A binder for this site on the NlpE C-terminal OB domain-containing protein of an unclassified Agarivorans had to accommodate two kinds of chemistry. Aromatic rings offered surface for nonpolar packing, but among them lay glutamates, whose charges are costly to bury without a partner. Every structure and outcome described here came from computation, and none from experiment.

The target sequence was: MPYRYYSLLCTLISISSLVSCAPQTSPIKGSFVFGHEAREFIPCGGEALWWQAEPLVTAELLEYYRANIAKPYQAIYVTVQGERLAAQVDGFASEYPAVFEINRVIDWQLTVPSNCQSPQY

The starting design, a 68-residue helical minibinder, was: GEPEREWREGELELRERFIRRRLARKAAAGEPVTPEEVEEALRELREKVEEMAKRGEFRRIYEEFVNQ

Predicted structure:
Amino acid sequence: MPYRYYSLLCTLISISSLVSCAPQTSPIKGSFVFGHEAREFIPCGGEALWWQAEPLVTAELLEYYRANIAKPYQAIYVTVQGERLAAQVDGFASEYPAVFEINRVIDWQLTVPSNCQSPQY
Amino acid sequence: GEPEREWREGELELRERFIRRRLARKAAAGEPVTPEEVEEALRELREKVEEMAKRGEFRRIYEEFVNQ
Repeated sequence: MPYRYYSLLCTLISISSLVSCAPQTSPIKGSFVFGHEAREFIPCGGEALWWQAEPLVTAELLEYYRANIAKPYQAIYVTVQGERLAAQVDGFASEYPAVFEINRVIDWQLTVPSNCQSPQY
Repeated sequence: GEPEREWREGELELRERFIRRRLARKAAAGEPVTPEEVEEALRELREKVEEMAKRGEFRRIYEEFVNQ
């Protein structure tokens, strides 16, 4: 008399991590300005861009910036990751050739090093 | 006061750099940029900033900046 054992179906709640492994962009160093109608990011040796970010991404950076700049619109030095996006059509952002979306802030300091200067016109 | 003056001066400095950068891009693209065009753009900036000062905008800008 063969008996067949039926294995119980284990109900596993599998958390499907559909983690999209998007390649992480290399960190970029540059000067950073924030103020009234002003969001400028200049990669070292590059052209000036309008920056944008989800509020949580830049919250600590902006808290530091507000507390530590000595004069309005002072540039500070940042290391960030992000993506270059198409230029905006309205406002001061539209005067920049592109927008830089900051996805992560890695580090900052007040002084922009001399090797990170670019012509300002 | 002093915060109002600092923010007014900062606005002039920031926007003057912006104007010069825009005109430099025009020149690099082969469009002529005359000294008269530069002077006109800077004069218009100074007039706009003066109007902002008359409306008390720099006090508001300062207060918004320091108050999170």

Its first helix lay along the target's Pro72, Tyr73, Glu37, Glu40 and Glu95, while its third helix met the target's Phe34, His36 and Arg66. Substitutions always refer to the binder. Each mutant was made from, and compared with, the running best, initially the starting design.

The first mutant combined Gly10Ala, Arg17Leu and Gln68Phe. Gly10 had grazed the target's Pro72 and Tyr73, Arg17 had formed a salt bridge with its Glu40, and Gln68 had rested on its Arg66. The calculation disfavored the combination. Ala10 packed more closely and Phe68 reached the target's Phe34 and Leu62, but Leu17 found no steady partner. The added packing may not have repaid the lost charge pair.

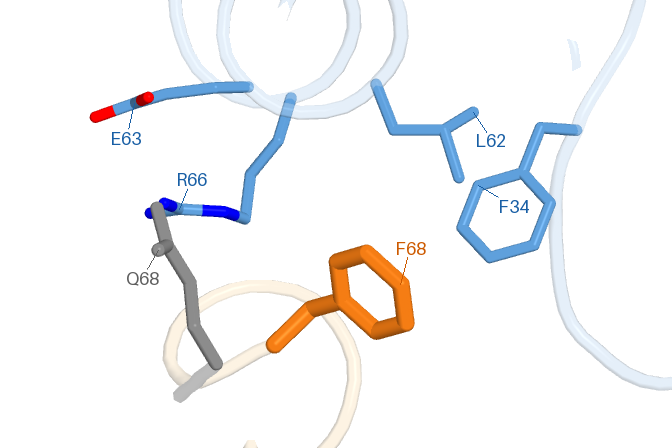
Gln68Phe near the target's Phe34, Leu62 and Arg66, with the old side chain in gray, the new one in orange and target residues in blue. These views use one predicted model apiece and draw its polar contacts as dashes; a bond that most other predictions lack is treated as absent in the text.

Glu6Lys and Glu11Lys reversed the charges of residues that had, respectively, packed on the target's Pro72 and hydrogen-bonded to its Tyr73. This mutant performed about the same in silico and was not kept. Lys6 stayed on the proline and Lys11 paired with the target's Glu37, but the binder's Arg15 lost its hydrogen bonds and its Arg22 a salt bridge. Gains and losses apparently cancelled.

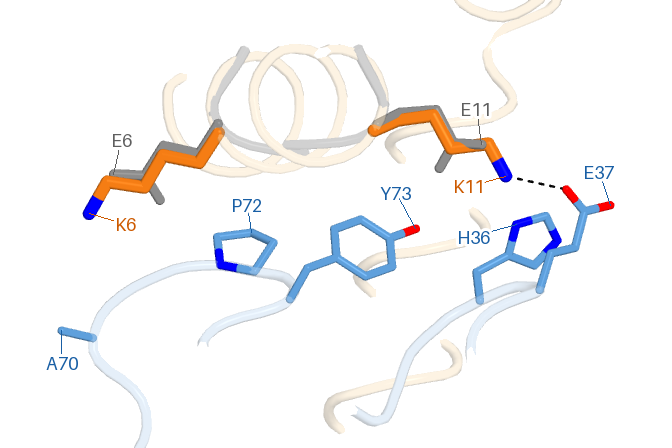
Glu6Lys and Glu11Lys beside the target's Glu37, Pro72 and Tyr73.

Phe18Val, Ile61Leu and Phe65Tyr came next. Phe18 had touched the target's Tyr96 and Ile61 its His36, while Phe65 had nestled among its Phe34, Gly35, Tyr65, Arg66 and Ile69. The mutant underperformed severely in silico. Val18 and Leu61 still made contact, but the binder's new Tyr65 retained only the target's Ile69. A hydroxyl may have been hard to accommodate in that largely nonpolar pocket, although the other substitutions could share the blame.

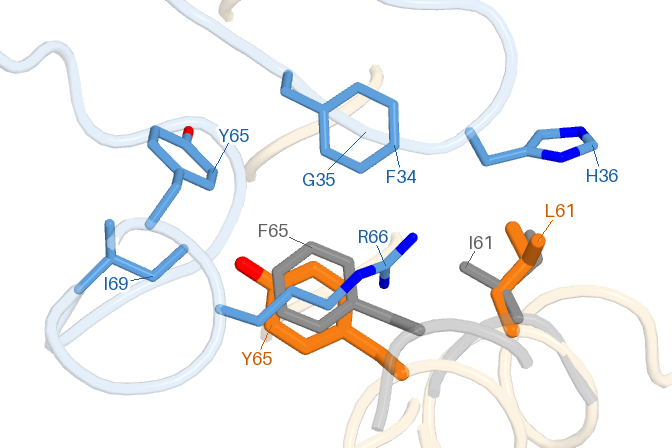
Phe65Tyr and Ile61Leu with the target's Phe34, His36, Tyr65, Arg66 and Ile69.

Trp7Tyr, paired with Ile61Leu, shrank a ring that had covered the target's Pro72 and Tyr73 and reshaped the side chain on its His36. The pair was strongly disfavored by the calculation. Tyr7 reached only the proline. Leu61 remained on the histidine, yet the binder's Phe65 lost part of its pocket, suggesting that moving the side-chain branch could have disturbed the seating of the third helix.

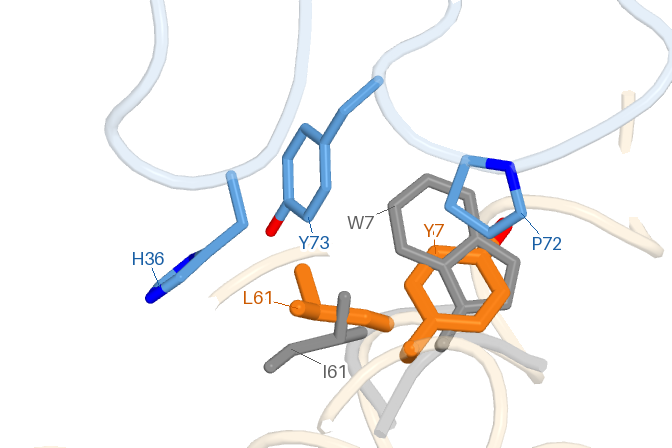
Trp7Tyr and Ile61Leu with the target's His36, Pro72 and Tyr73.

Another mutant joined Trp7Met and Arg15Ile to Phe65Tyr. Besides altering the two aromatic residues just described, it removed an arginine that had hydrogen-bonded to the target's backbone at His36 and Glu37 and leaned on its Phe92. In silico it underperformed by a wide margin. No reliable binding mode emerged, so the damage could not be traced to particular contacts.

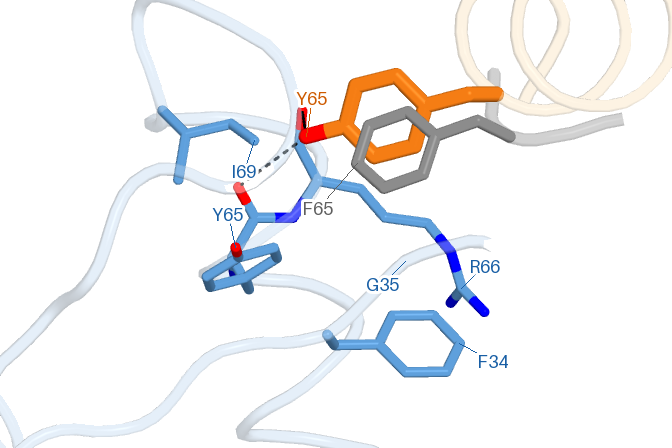
Phe65Tyr and the target's Phe34, Gly35, Tyr65, Arg66 and Ile69.

Glu6Asn, Phe18Arg and Arg20Leu replaced residues that had packed on the target's Pro72, Tyr96 and Tyr121, respectively. The calculation heavily disfavored them. Arg18 hydrogen-bonded to the backbone of the target's Glu37, but Asn6 and Leu20 had no lasting contacts, and the binder shifted position. Losing support at separate points along the first helix may have allowed the movement.

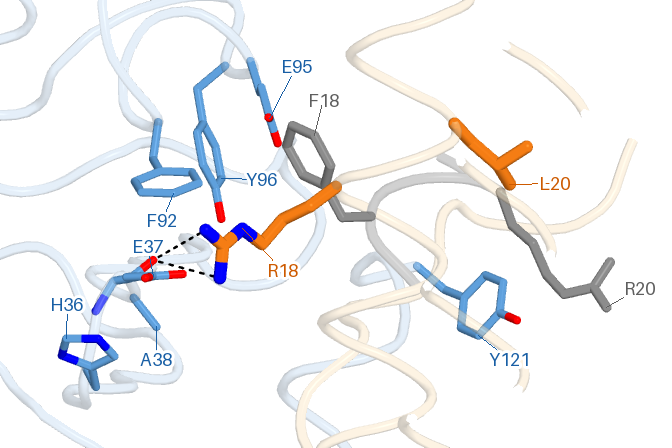
Phe18Arg and Arg20Leu with the target's Glu37, Phe92, Tyr96 and Tyr121.

Phe18Arg was also tried with Leu14Phe and Tyr62His. Leu14 had touched only the target's Tyr73 and Phe18 its Tyr96, while Tyr62 had made no steady contact. This mutant outperformed the starting design in silico and became the running best, carrying all three substitutions forward. Phe14 spread across the target's Val33, Ala38, Glu40 and Tyr73. Arg18 again bonded to the Glu37 backbone, now also lying along the target's Phe92, Glu95 and Tyr96, and His62 remained unengaged. The larger ring probably filled space that leucine had left open, while arginine offered both a packing stem and a polar tip. Their separate contributions were unresolved.

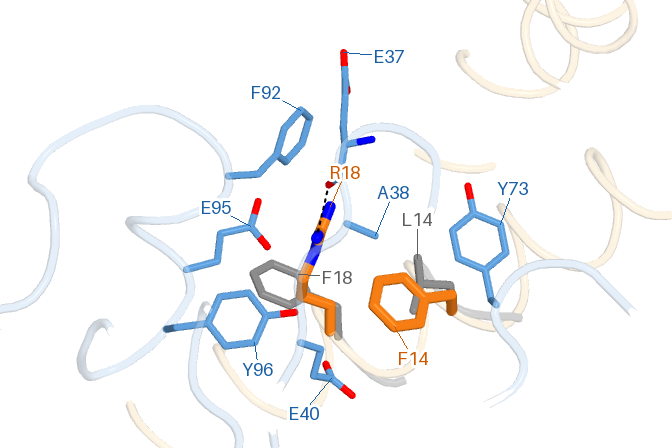
Leu14Phe and Phe18Arg among the target's Glu37, Ala38, Glu40, Tyr73, Phe92 and Tyr96.

On this background, Glu11Lys and Phe65Ile changed a hydrogen-bonding partner of the target's Tyr73 and the ring in the pocket beside its Phe34. The mutant was disfavored by the calculation. Lys11 made polar contacts with the target's His36 and Glu37, but Ile65 kept only some packing on its Gly35 and a backbone hydrogen bond to its Arg66. Since Lys11 had been tolerated earlier, the underfilled pocket was the likelier cause.

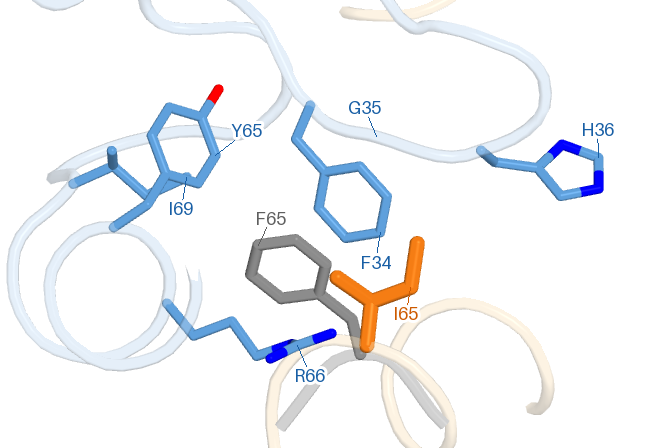
Phe65Ile with the target's Phe34, Gly35, Tyr65, Arg66 and Ile69.

Arg25Lys and Ile61Leu were both chemically conservative. Arg25 had hydrogen-bonded to the backbone of the target's Glu95 and packed on its Pro97, and Ile61 had rested on its His36. The mutant fell far short of the running best in silico. Lys25 scarcely reached the proline and lost the hydrogen bond, so positive charge alone seemed no replacement for the guanidinium group. Leu61 still touched the histidine, and any cost it carried was invisible in the contacts.

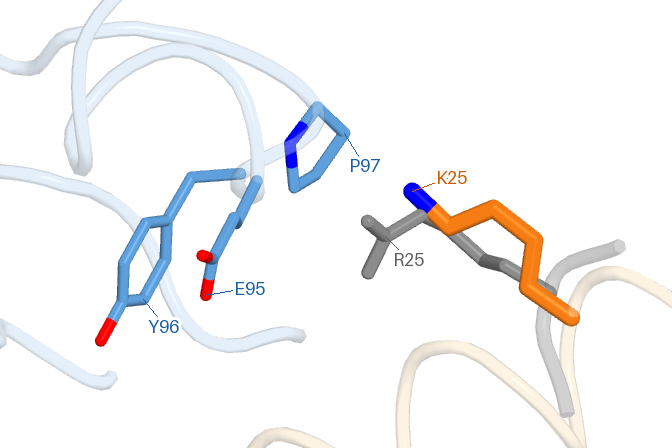
Arg25Lys beside the target's Glu95, Tyr96 and Pro97.

Arg18Gln and Arg21Met removed the arginine spanning the target's Glu37 and Tyr96 and another that had paired with its Glu40 and packed on its Ala48 and Tyr121. The calculation was essentially indifferent, and the running best stood. Gln18 hydrogen-bonded to the target's Tyr96, and Met21 packed on its Ala48, Tyr96 and Tyr121. The binder's Arg15 and Arg17 took over the bonds to the Glu37 backbone and Glu40, which probably cushioned the change.

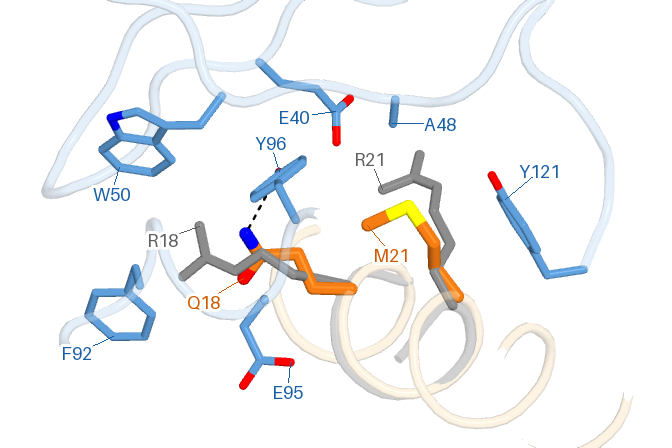
Arg18Gln and Arg21Met with the target's Glu40, Ala48, Tyr96 and Tyr121.

Glu11Tyr was combined with Ala41Glu. Glu11 had packed against and hydrogen-bonded to the target's Tyr73, whereas Ala41, in the second helix, had no steady target contact. The calculation favored this mutant, and both substitutions passed into the new running best. Tyr11 packed on the target's His36, Glu37 and Tyr73 and hydrogen-bonded to that glutamate. Exchanging a negative charge near an acidic loop for a broad ring plausibly explained the gain, although an indirect effect of the noncontacting Glu41 could not be excluded.

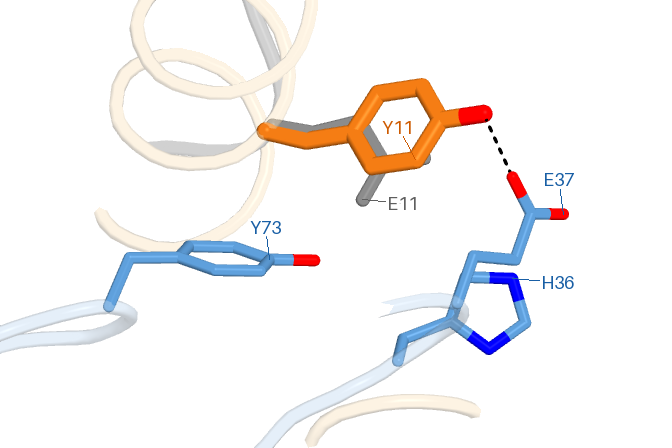
Glu11Tyr with the target's His36, Glu37 and Tyr73.

Arg18Leu, Arg21Leu and Ile61Asp replaced the arginines bonded to the target's Glu37 backbone and Glu40, along with the isoleucine on its His36. The result was marked underperformance in silico. The leucines packed on the target's Glu95, Tyr96 and Tyr121 but could not hydrogen-bond through their side chains, while Asp61 bonded to its His36. With both arginines previously replaced at little cost, suspicion fell on the lack of a polar group at position 18 or the new charge at 61.

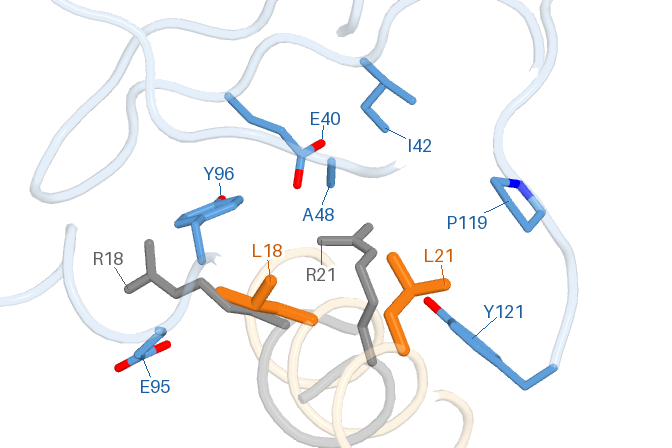
Arg18Leu and Arg21Leu near the target's Glu40, Ala48, Glu95, Tyr96 and Tyr121.

Phe14Tyr, Arg25Pro and Ile61Ser altered the ring on the target's Ala38, Glu40 and Tyr73, the arginine at its Glu95 and Pro97, and the contact with its His36. This set was sharply disfavored by the calculation. Tyr14 added a hydrogen bond to the target's Tyr96 and Ser61 still touched the histidine, but Pro25 made no steady contact. The binder shifted, and its Tyr11 left the target's His36 and Glu37. Proline, lacking an amide hydrogen, may also have distorted the helix.

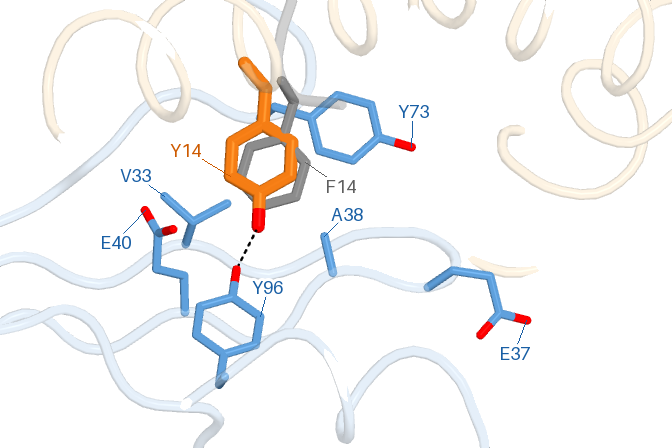
Phe14Tyr among the target's Val33, Ala38, Glu40, Tyr73 and Tyr96.

Trp7Tyr, Tyr11Phe and Phe65Ile trimmed the aromatic residues covering the target's Pro72 and Tyr73, its His36 and Glu37, and its Phe34 pocket. Together they underperformed in silico. Tyr7 gained hydrogen bonds, and Phe11 preserved the packing without the bond to the target's Glu37. Ile65 touched only the target's Arg66, again implicating a poorly filled pocket.

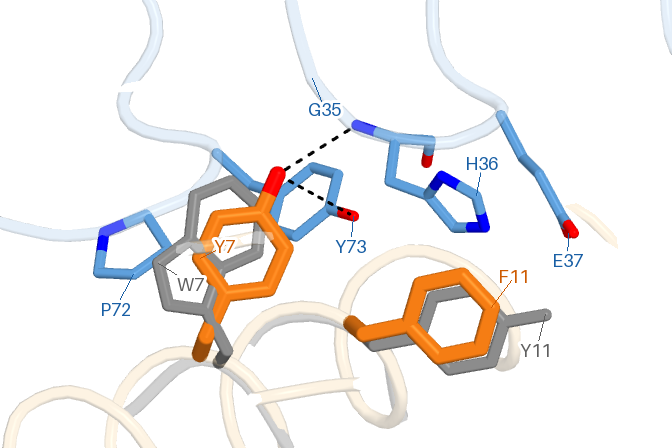
Trp7Tyr and Tyr11Phe with the target's His36, Glu37, Pro72 and Tyr73.

Arg21Thr, Arg25Met and Gln68Leu replaced partners of the target's Glu40, Glu95 and Arg66, respectively. The calculation disfavored the mutant. Thr21 packed on the target's Tyr121, but neither Met25 nor Leu68 held a contact. Although the binder's Arg18 took up the salt bridge to the target's Glu40, it abandoned the Glu37 backbone, so the polar network seemed weaker overall.

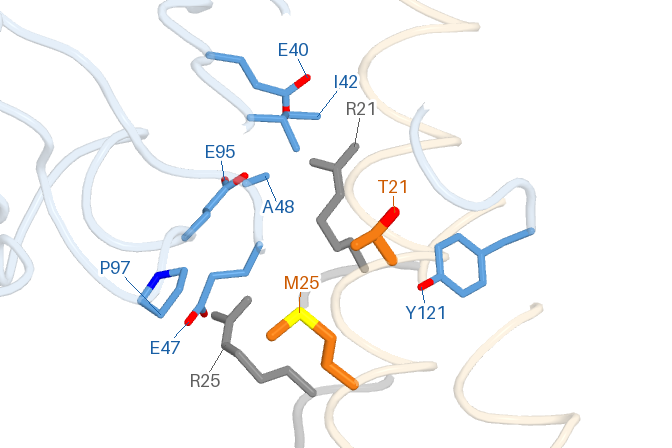
Arg21Thr and Arg25Met near the target's Glu40, Ala48, Glu95, Pro97 and Tyr121.

Phe14Leu restored the original residue in place of the ring on the target's Ala38, Glu40 and Tyr73, while Arg21His removed a salt bridge to that glutamate. This pair underperformed the running best in silico. Leu14 again reached only the target's Tyr73, and His21 hydrogen-bonded to its Tyr121. Because the binder's Arg17 supplied a replacement salt bridge, reduced packing at position 14 was a reasonable explanation.

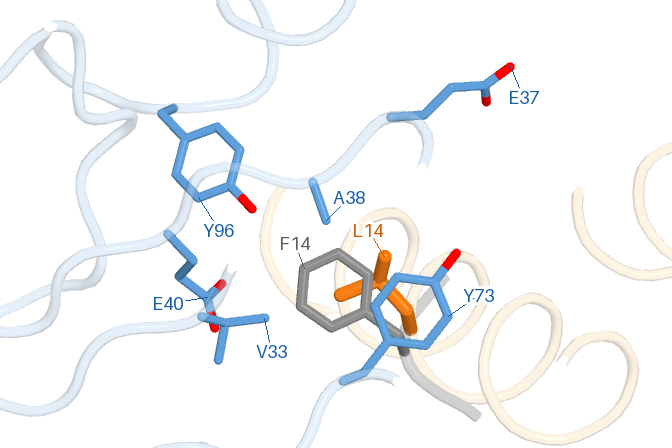
Phe14Leu with the target's Ala38, Glu40 and Tyr73.

Gly10Tyr and Tyr11Phe added a ring where glycine had barely brushed the target's Pro72 and Tyr73, and deleted the hydroxyl bonded to its Glu37. The calculation showed no clear preference, so neither was retained. Tyr10 packed on the target's Lys71 and Pro72, and Phe11 kept the packing of its predecessor. The ring at position 11 therefore seemed more important than the hydroxyl, unless Tyr10 had masked a loss.

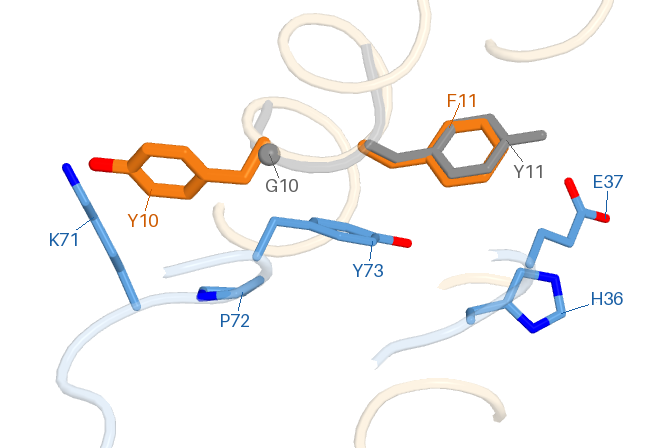
Gly10Tyr and Tyr11Phe beside the target's His36, Glu37, Lys71, Pro72 and Tyr73.

Arg25Tyr and Lys48Asn removed the arginine at the target's Glu95 and Pro97 and a second-helix lysine paired with its Glu37. The mutant was disfavored by the calculation. Tyr25 turned toward the target's Glu47 and Ala48, Asn48 had no steady partner, and the binder's Arg22 lost its salt bridge to the target's Glu95. Weaker charge complementarity at these glutamates was a likely cause.

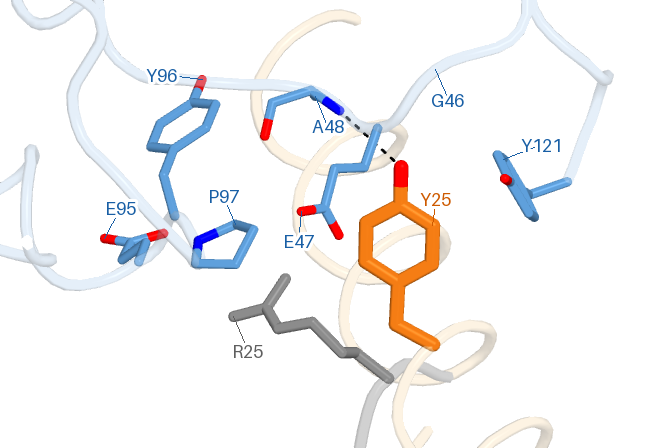
Arg25Tyr with the target's Glu47, Ala48, Glu95 and Pro97.

Tyr11Phe, Arg18Gln and Ile61Leu changed residues that had hydrogen-bonded to the target's Glu37 side chain, bonded to its backbone, and packed on the neighboring His36. In silico, the mutant underperformed badly. Phe11 retained only the target's Tyr73, Gln18 bonded to its Tyr96, and Leu61 stayed on its His36, while the binder's Phe65 lost the target's Phe34. The first two substitutions had each been tolerated in other company, which pointed toward Leu61 without isolating it.

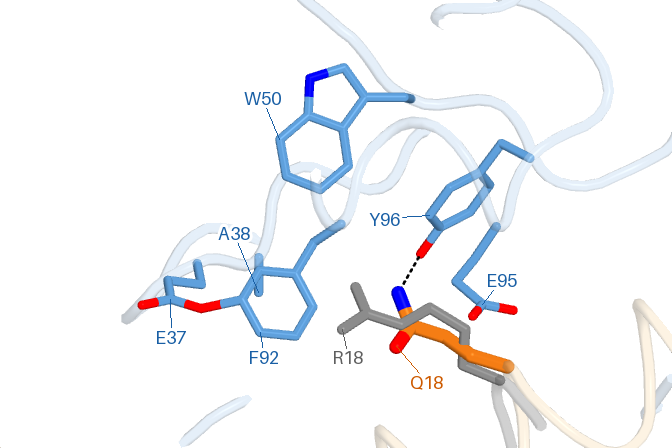
Arg18Gln with the target's Glu37, Phe92, Glu95 and Tyr96.

The best design overall was thus the Glu11Tyr and Ala41Glu mutant, which also carried Leu14Phe, Phe18Arg and Tyr62His. It far outperformed the starting design in silico, and its interface was predicted with confidence.

Its sequence was: GEPEREWREGYLEFRERRIRRRLARKAAAGEPVTPEEVEEELRELREKVEEMAKRGEFRRIHEEFVNQ

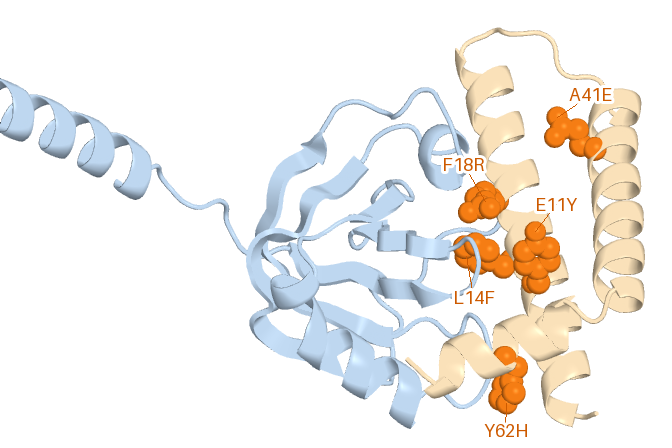
The final complex, with the target in pale blue, the binder in pale orange and side chains that differ from the start as orange spheres.

Taken together, the predictions favored aromatic rings at binder positions 7, 11 and 14, covering the target's Pro72, Tyr73 and the stretch from His36 to Glu40. They also favored basic side chains facing the target's glutamates, particularly Arg25 at the Glu95 backbone, supported by Arg15, Arg18, Arg21, Arg22 and Lys48. Positions 18 and 21 had some latitude when neighboring arginines could take over. In the third helix, the preference was for Phe65 in the pocket beside the target's Phe34 and for Ile61 on its His36. Every mutant that replaced Ile61 was strongly disfavored, even with leucine, though all carried other substitutions. The changes to avoid, by these predictions, were replacing Ile61 or Arg25, putting tyrosine or isoleucine at position 65, and trading a paired charge for a nonpolar side chain that touched nothing.